Biochemist: The target is a DUF3293 domain-containing protein from Thioalkalivibrio: MTVGPAPPRPDPALLAAYRAAEYVVPIGSRVCRLRIGQPVPESMQQWLAARGGAGWISACNPGSRPLTLLENLRRHQDLFRCLQAEGFDALVGYATDPAGQWPDETSLLVPDIALERLNRLALDFGQVAFLWLERAQPPRMWLADPGDPLPDPLAPPPSR

The starting minibinder is: SDDELLNKLLEAALKQAGIPDSMINLQPIDETVEVEVDGEKYKVTIVSEQNDDGSLTTTVTKEKLN

The predicted pose of the binder on its target:
């Protein structure tokens, strides 16, 4: 069994920021707030119950390098259009920093997308990572990779 | 560049209208405001329109005044 060389790992500080972020998405009349490694709210659990999983992906700030609001708006619209052209539904949400150290990042919650397809879209949009949501599971971070997506090296965090 | 100016105008217009950046893709918006950037006045229009699938398409335009 041969696996190609592992890609360089992203900066640990970047990954820590992703784990610290709150991921917010309106679903119907409710706003779901998600955190990596924590149970999803009941409304998100119900939403997932009718679906075969979901991806959370942003087109913003490729390579985790800040772009302007205008550039990110255009990239978001491009990603949304790509999803529509492939027949996927999407809900708009955003990632937010509770500490206020970086600006909100517009994102898309995409039901019924295969993990491998999500990885390809992430690569196409220069994204370092994306989230994966499954029924009855906390949200997980995955690292985009030209081969197979890589699991978060520190998930779940060790107990103290 | 023209995109750099448009971005400065977008940020100024959202701040003046009291619209957080995170909301530009989550709710319909139809705002026209006058802002001043680099000593020049502009009328900036931000329109977010809901598509048939429920998503929003956001258009930002500017008109220089004077």
């Amino acid at each position: 069994m041969t696996v190609g060389p592992a890609p360089p790992r992203p900066d640990p500080a970047l990954l820590a920021a992703y784990r610290a972020a709150e991921y917010v998405v309106p679903i119907g009349s409710r706003v779901c707030r998600l955190r990596i490694g924590q149970p999803v709210p009941e409304s998100m659990q119900q939403w997932l119950a009718a679906r075969g999983g979901a991806g959370w992906i942003s087109a913003c700030n490729p390579g985790s390098r800040p772009l302007t609001l205008l550039e990110n708006l255009r990239r978001h619209q491009d990603l949304f259009r790509c999803l529509q052209a492939e027949g996927f539904d999407a809900l708009v949400g955003y990632a937010t920093d509770p500490a206020g150290q970086w600006p909100d990042e517009t994102s898309l919650l995409v039901p019924d997308i295969a993990l491998e397809r999500l990885n390809r879209l992430a690569l196409d949009f220069g994204q370092v990572a994306f989230l994966w949501l499954e029924r009855a599971q906390p949200p997980r971070m995955w690292l985009a990779d030209p081969g197979d997506p890589l699991p978060d090296p520190l998930a779940p965090p060790p107990s103290r | 560049s023209d995109d750099e100016l448009l971005n400065k105008l977008l940020e100024a217009a959202l701040k003046q209208a009291g619209i957080p950046d995170s909301m530009i893709n989550l709710q319909p918006i139809d705002e026209t405001v006058e802002v001043e950037v680099d000593g020049e006045k502009y009328k900036v229009t931000i329109v977010s329109e809901q598509n048939d699938d429920g998503s929003l398409t956001t258009t930002v335009t500017k008109e220089k005044l004077n």

Structural biologist: Every structure and binding effect here is predicted by computation, not measured.

Biochemist: If we mutate binder leucine 26 to alanine, do we lose affinity?

Structural biologist: Yes, predicted affinity falls. Leu26, in the binder's second helix, rests against the target's Pro26, Val92 and Tyr94. Alanine reaches only Val92, probably leaving this hydrophobic patch poorly covered. Binder Asn25 also loses its hydrogen bond to target Thr106. The starting design remains the running best.

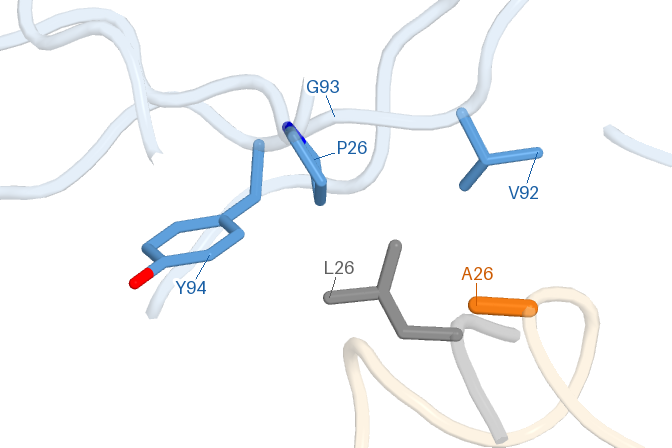
Leucine 26 to alanine, with the old side chain gray, the new one orange, and target Pro26, Val92 and Tyr94 blue. Throughout, dashed lines are the polar contacts of just the one model drawn; the discussion ignores those that don't recur across predictions.

Biochemist: Suppose binder asparagine 7 became serine. Would we have a poorer binder?

Structural biologist: Yes, a poorer one is predicted. From the first helix, Asn7 hydrogen-bonds to the backbone of target Leu69 and Leu70. Serine bonds to target Thr68 instead. It seems too short to reach that backbone, and the new bond apparently doesn't compensate.

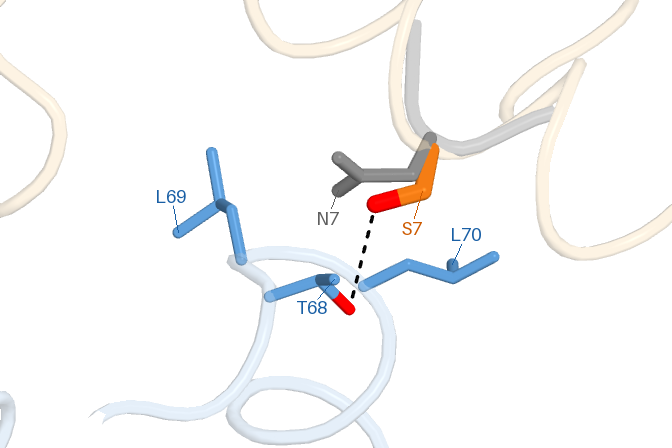
Asparagine 7 to serine beside target Thr68, Leu69 and Leu70.

Biochemist: Would you expect aspartate 21 to threonine to loosen the binder's hold?

Structural biologist: No, the modelled hold is about the same. Either residue, in the second helix, lies against target Leu69, so the charge seems dispensable. Binder Asp53 loses its hydrogen bond to target Gln84 at no evident cost. With nothing gained, Asp21 stays.

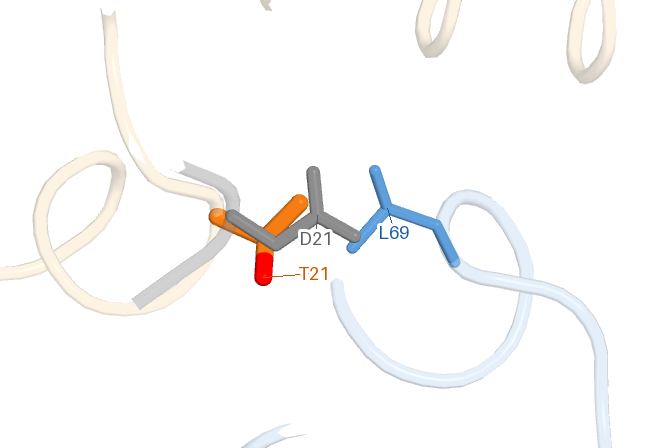
Aspartate 21 to threonine beside target Leu69.

Biochemist: Does mutating binder aspartate 3 to isoleucine, together with methionine 23 to glutamine, improve affinity?

Structural biologist: No, computed affinity drops. Asp3, in the first helix, forms a salt bridge with target Arg74 and contacts target Leu70. Isoleucine loses the bridge and only grazes the leucine. In the second helix, Met23 lies against target Tyr94, which the more polar glutamine hardly meets. Either loss could be responsible.

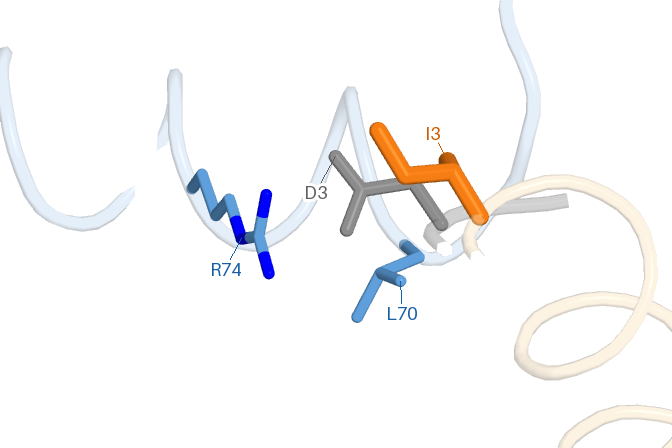
Aspartate 3 to isoleucine with target Leu70 and Arg74.

Biochemist: Quick check on binder serine 22 to alanine: gain, loss, or wash?

Structural biologist: A predicted wash, so serine stays. This second-helix residue touches target Tyr94 and Asp104 and hydrogen-bonds to the latter. Alanine keeps both contacts but has no hydroxyl for the bond. The bond from binder Asp53 to target Gln84 goes too, suggesting that neither contributes much.

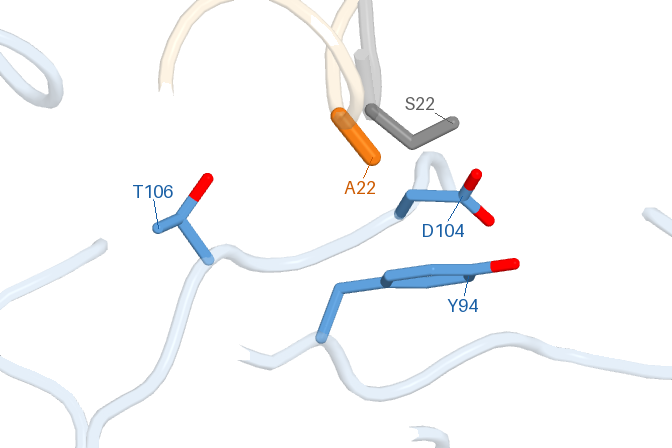
Serine 22 to alanine with target Tyr94, Asp104 and Thr106.

Biochemist: If we change binder leucine 10 to glutamate and aspartate 53 to alanine, do we lose affinity?

Structural biologist: Yes, predicted affinity falls sharply. Leu10, in the first helix, sits against target Leu69 and Leu70, while Asp53 bonds to target Gln84 from a loop. The variant can't be placed reliably, so its contacts are unknown. I suspect the charge beside two leucines, since the Gln84 bond has seemed expendable, but this step doesn't separate the mutations.

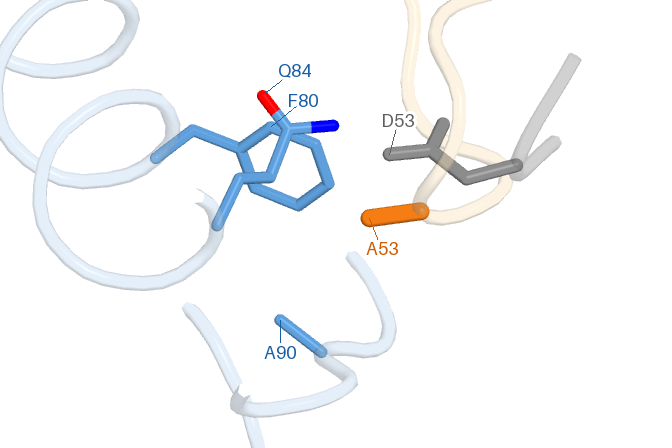
Aspartate 53 to alanine, overlaid on the earlier design's pose, with target Phe80, Gln84 and Ala90.

Biochemist: Suppose we mutate binder isoleucine 24 to phenylalanine. Would it bind more poorly?

Structural biologist: Yes, far more poorly in the prediction. Ile24, in the second helix, only brushes target Leu73, and the variant has no dependable bound arrangement. So light a contact doesn't explain the loss, though the rigid ring may be too bulky here.

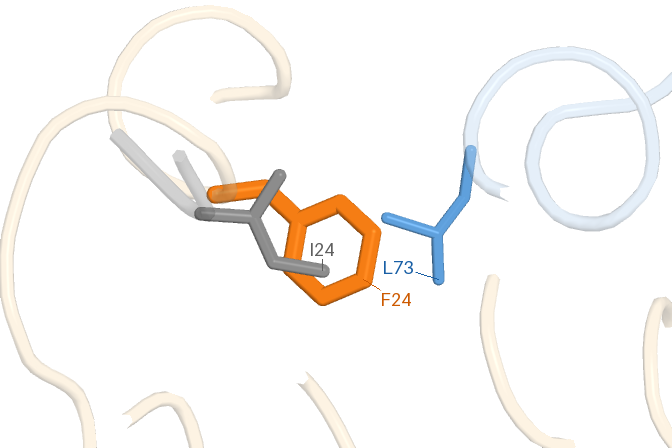
Isoleucine 24 to phenylalanine beside target Leu73.

Biochemist: Would you expect asparagine 7 to glutamate, with leucine 26 to methionine, to loosen the binder's hold?

Structural biologist: Yes, the modelled hold loosens greatly, and the binder's placement becomes uncertain. Unlike Asn7, glutamate has no side-chain hydrogen to donate, and it brings a charge toward the target backbone at Leu69 and Leu70. Methionine remains hydrophobic, so it looks the milder change, but this pair alone can't assign blame.

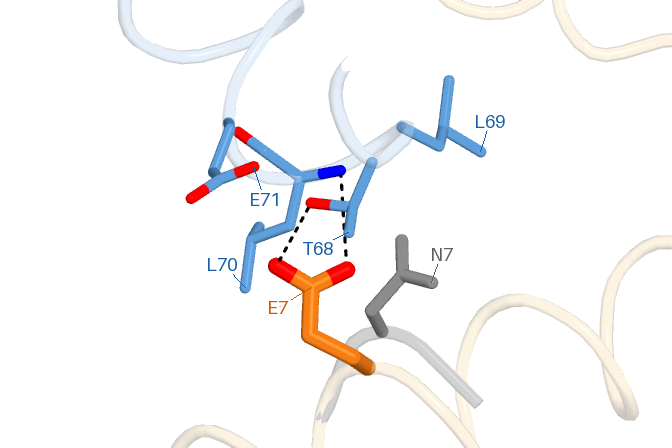
Asparagine 7 to glutamate with target Thr68, Leu69, Leu70 and Glu71.

Biochemist: Can you tell me whether binder aspartate 3 to valine improves affinity?

Structural biologist: Predicted affinity drops. Like isoleucine, valine gives up the salt bridge to target Arg74 and scarcely reaches Leu70. Here the mutation stands alone, which strengthens the case for an acidic side chain. The running best is still the starting design.

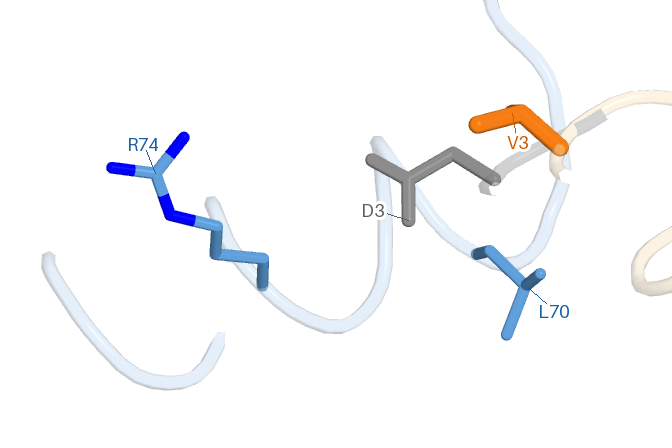
Aspartate 3 to valine with target Leu70 and Arg74.

Biochemist: Binder serine 22 to histidine: gain, loss, or wash?

Structural biologist: A predicted gain, and this becomes the running best. Histidine touches target Tyr94 and Asp104 and hydrogen-bonds to Asp104, just as serine does, so the partners alone don't explain it. Its ring may fit more fully against the tyrosine. That would agree with alanine and serine, both small, performing alike.

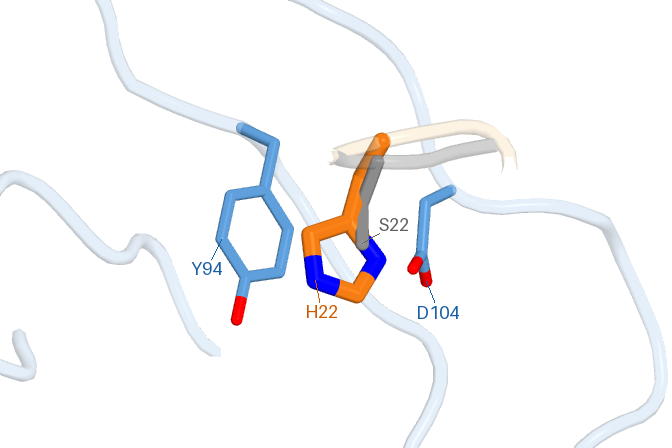
Serine 22 to histidine with target Tyr94 and Asp104.

Biochemist: If we now mutate binder asparagine 25 to serine and leucine 26 to methionine, do we lose affinity?

Structural biologist: No, we gain predicted affinity, and both join His22 in the running best. Asn25, in the second helix, contacts target His76 and hydrogen-bonds to Thr106. Serine loses that bond and only skims the surface. Methionine keeps leucine's contacts with target Pro26, Val92 and Tyr94, while binder Ile24 settles against target Leu73. A smaller residue beside a flexible one may let the helix seat better, though neither gets individual credit. Methionine's acceptability here also points toward Glu7 as the trouble in the earlier pair.

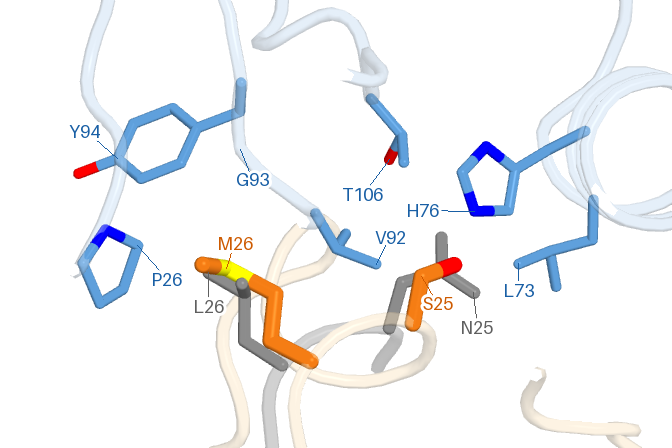
Asparagine 25 to serine and leucine 26 to methionine with target Pro26, Leu73, His76, Val92, Tyr94 and Thr106.

Biochemist: Suppose we change binder aspartate 21 to arginine and methionine 26 to tyrosine. Would that make a poorer binder?

Structural biologist: Yes, a much poorer one by prediction. Arg21 keeps the contact with target Leu69 and adds Pro103. Binder Tyr26 retains target Pro26 but loses Val92 and Tyr94. Its stiff ring may fit that patch badly, although the charge reversal at position 21 could contribute.

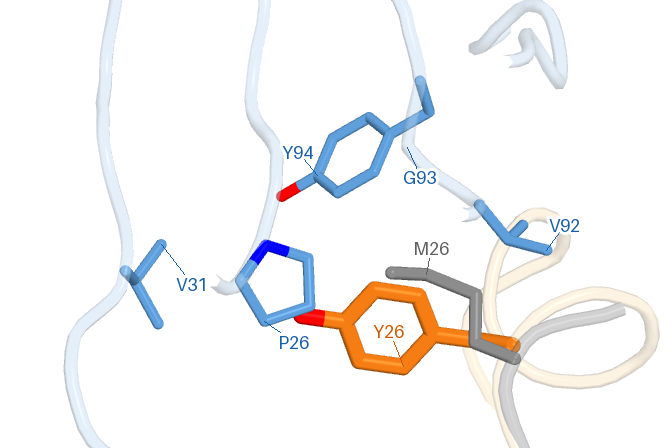
Methionine 26 to tyrosine with target Pro26, Val31, Val92 and Tyr94.

Biochemist: Would you expect aspartate 3 to glutamate to loosen the binder's hold?

Structural biologist: No, the computed hold is essentially unchanged, and Asp3 stays. Both acids form the salt bridge with target Arg74. Set beside valine and isoleucine, this suggests that charge matters more here than length.

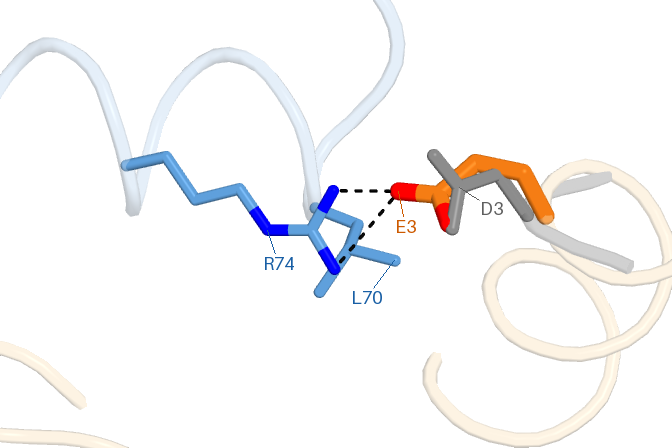
Aspartate 3 to glutamate with target Leu70 and Arg74.

Biochemist: Does binder asparagine 7 to glutamate, combined with methionine 26 to glutamate, improve affinity?

Structural biologist: No, predicted affinity drops steeply, with no trustworthy bound structure. One carboxylate replaces the amide that bonds to the target backbone, and another replaces the side chain covering the hydrophobic patch around target Val92. Both could be costly to strip of water, but their shares are unknown.

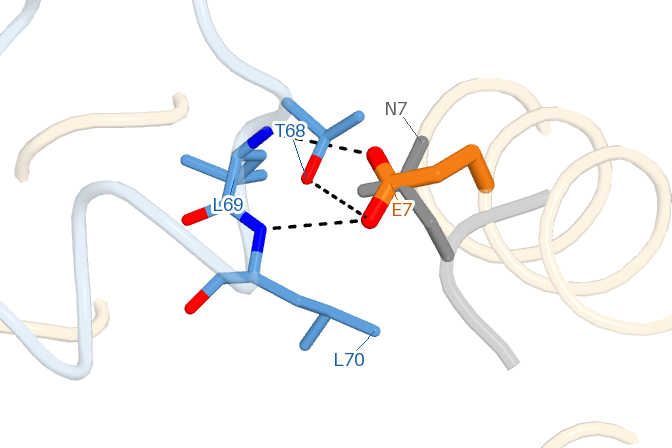
Asparagine 7 to glutamate with target Thr68, Leu69 and Leu70.

Biochemist: Quick check on binder methionine 26 to lysine: gain, loss, or wash?

Structural biologist: A large predicted loss. Methionine covers target Pro26, Val92 and Tyr94, whereas the lysine variant finds no convincing position on the target. Lysine is also long and flexible, so its charge is the likely problem on this nonpolar surface.

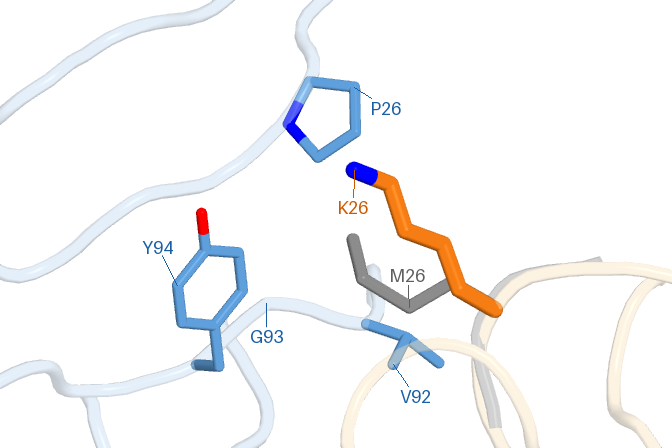
Methionine 26 to lysine with target Pro26, Val92 and Tyr94.

Biochemist: If we mutate binder threonine 58 to isoleucine, do we lose affinity?

Structural biologist: No, predicted affinity rises, and Ile58 enters the running best. Thr58, in the third strand, contacts only target Leu73 at this stage. Isoleucine keeps that contact, leans against target Gln77 and restores a backbone hydrogen bond to it that the starting design has. Binder Ser25 also gains a bond to target Thr106. Isoleucine is branched like threonine, which suits a strand, and its extra nonpolar surface probably improves the fit.

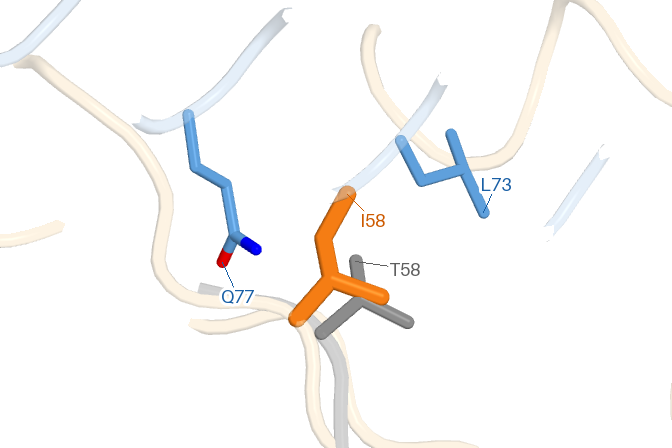
Threonine 58 to isoleucine with target Leu73 and Gln77.

Biochemist: Which design is best overall?

Structural biologist: The one combining serine 22 to histidine, asparagine 25 to serine, leucine 26 to methionine and threonine 58 to isoleucine. It is predicted to bind far better than the start, with a confidently modelled interface.

Its sequence is: SDDELLNKLLEAALKQAGIPDHMISMQPIDETVEVEVDGEKYKVTIVSEQNDDGSLTITVTKEKLN

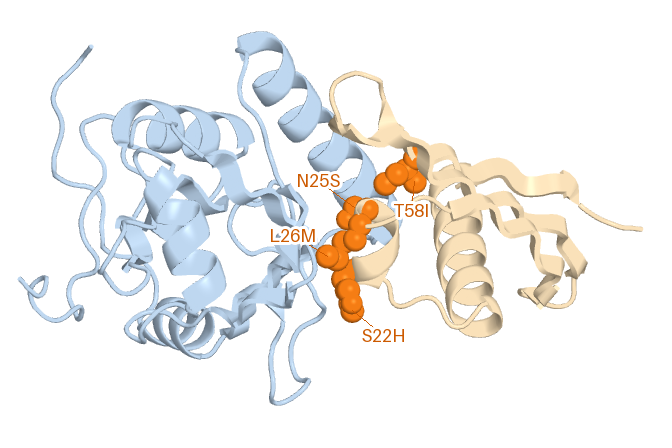
The whole final complex, with the target pale blue, the binder pale orange and the mutated side chains as orange spheres.

Biochemist: So what does this target want from a binder?

Structural biologist: On the binder's first helix, the predictions favor an acid at position 3 for target Arg74, and asparagine at 7 for the backbone of target Leu69 and Leu70. Binder Leu6 and Leu10 provide nonpolar cover there, though neither is tested alone.

On the second helix, they favor histidine at 22 against target Tyr94 and Asp104, and isoleucine at 24 against Leu73. Position 26 does best with a nonaromatic hydrophobic side chain spanning target Pro26, Val92 and Tyr94, particularly methionine paired with serine at 25. On the strand, they favor isoleucine at 58 against target Leu73 and Gln77.

They disfavor branched hydrophobic residues at binder position 3, serine at 7, phenylalanine at 24, and alanine or lysine at 26. Glutamate at 7, 10 or 26 and tyrosine at 26 also look worth avoiding, though that evidence comes only from paired mutations.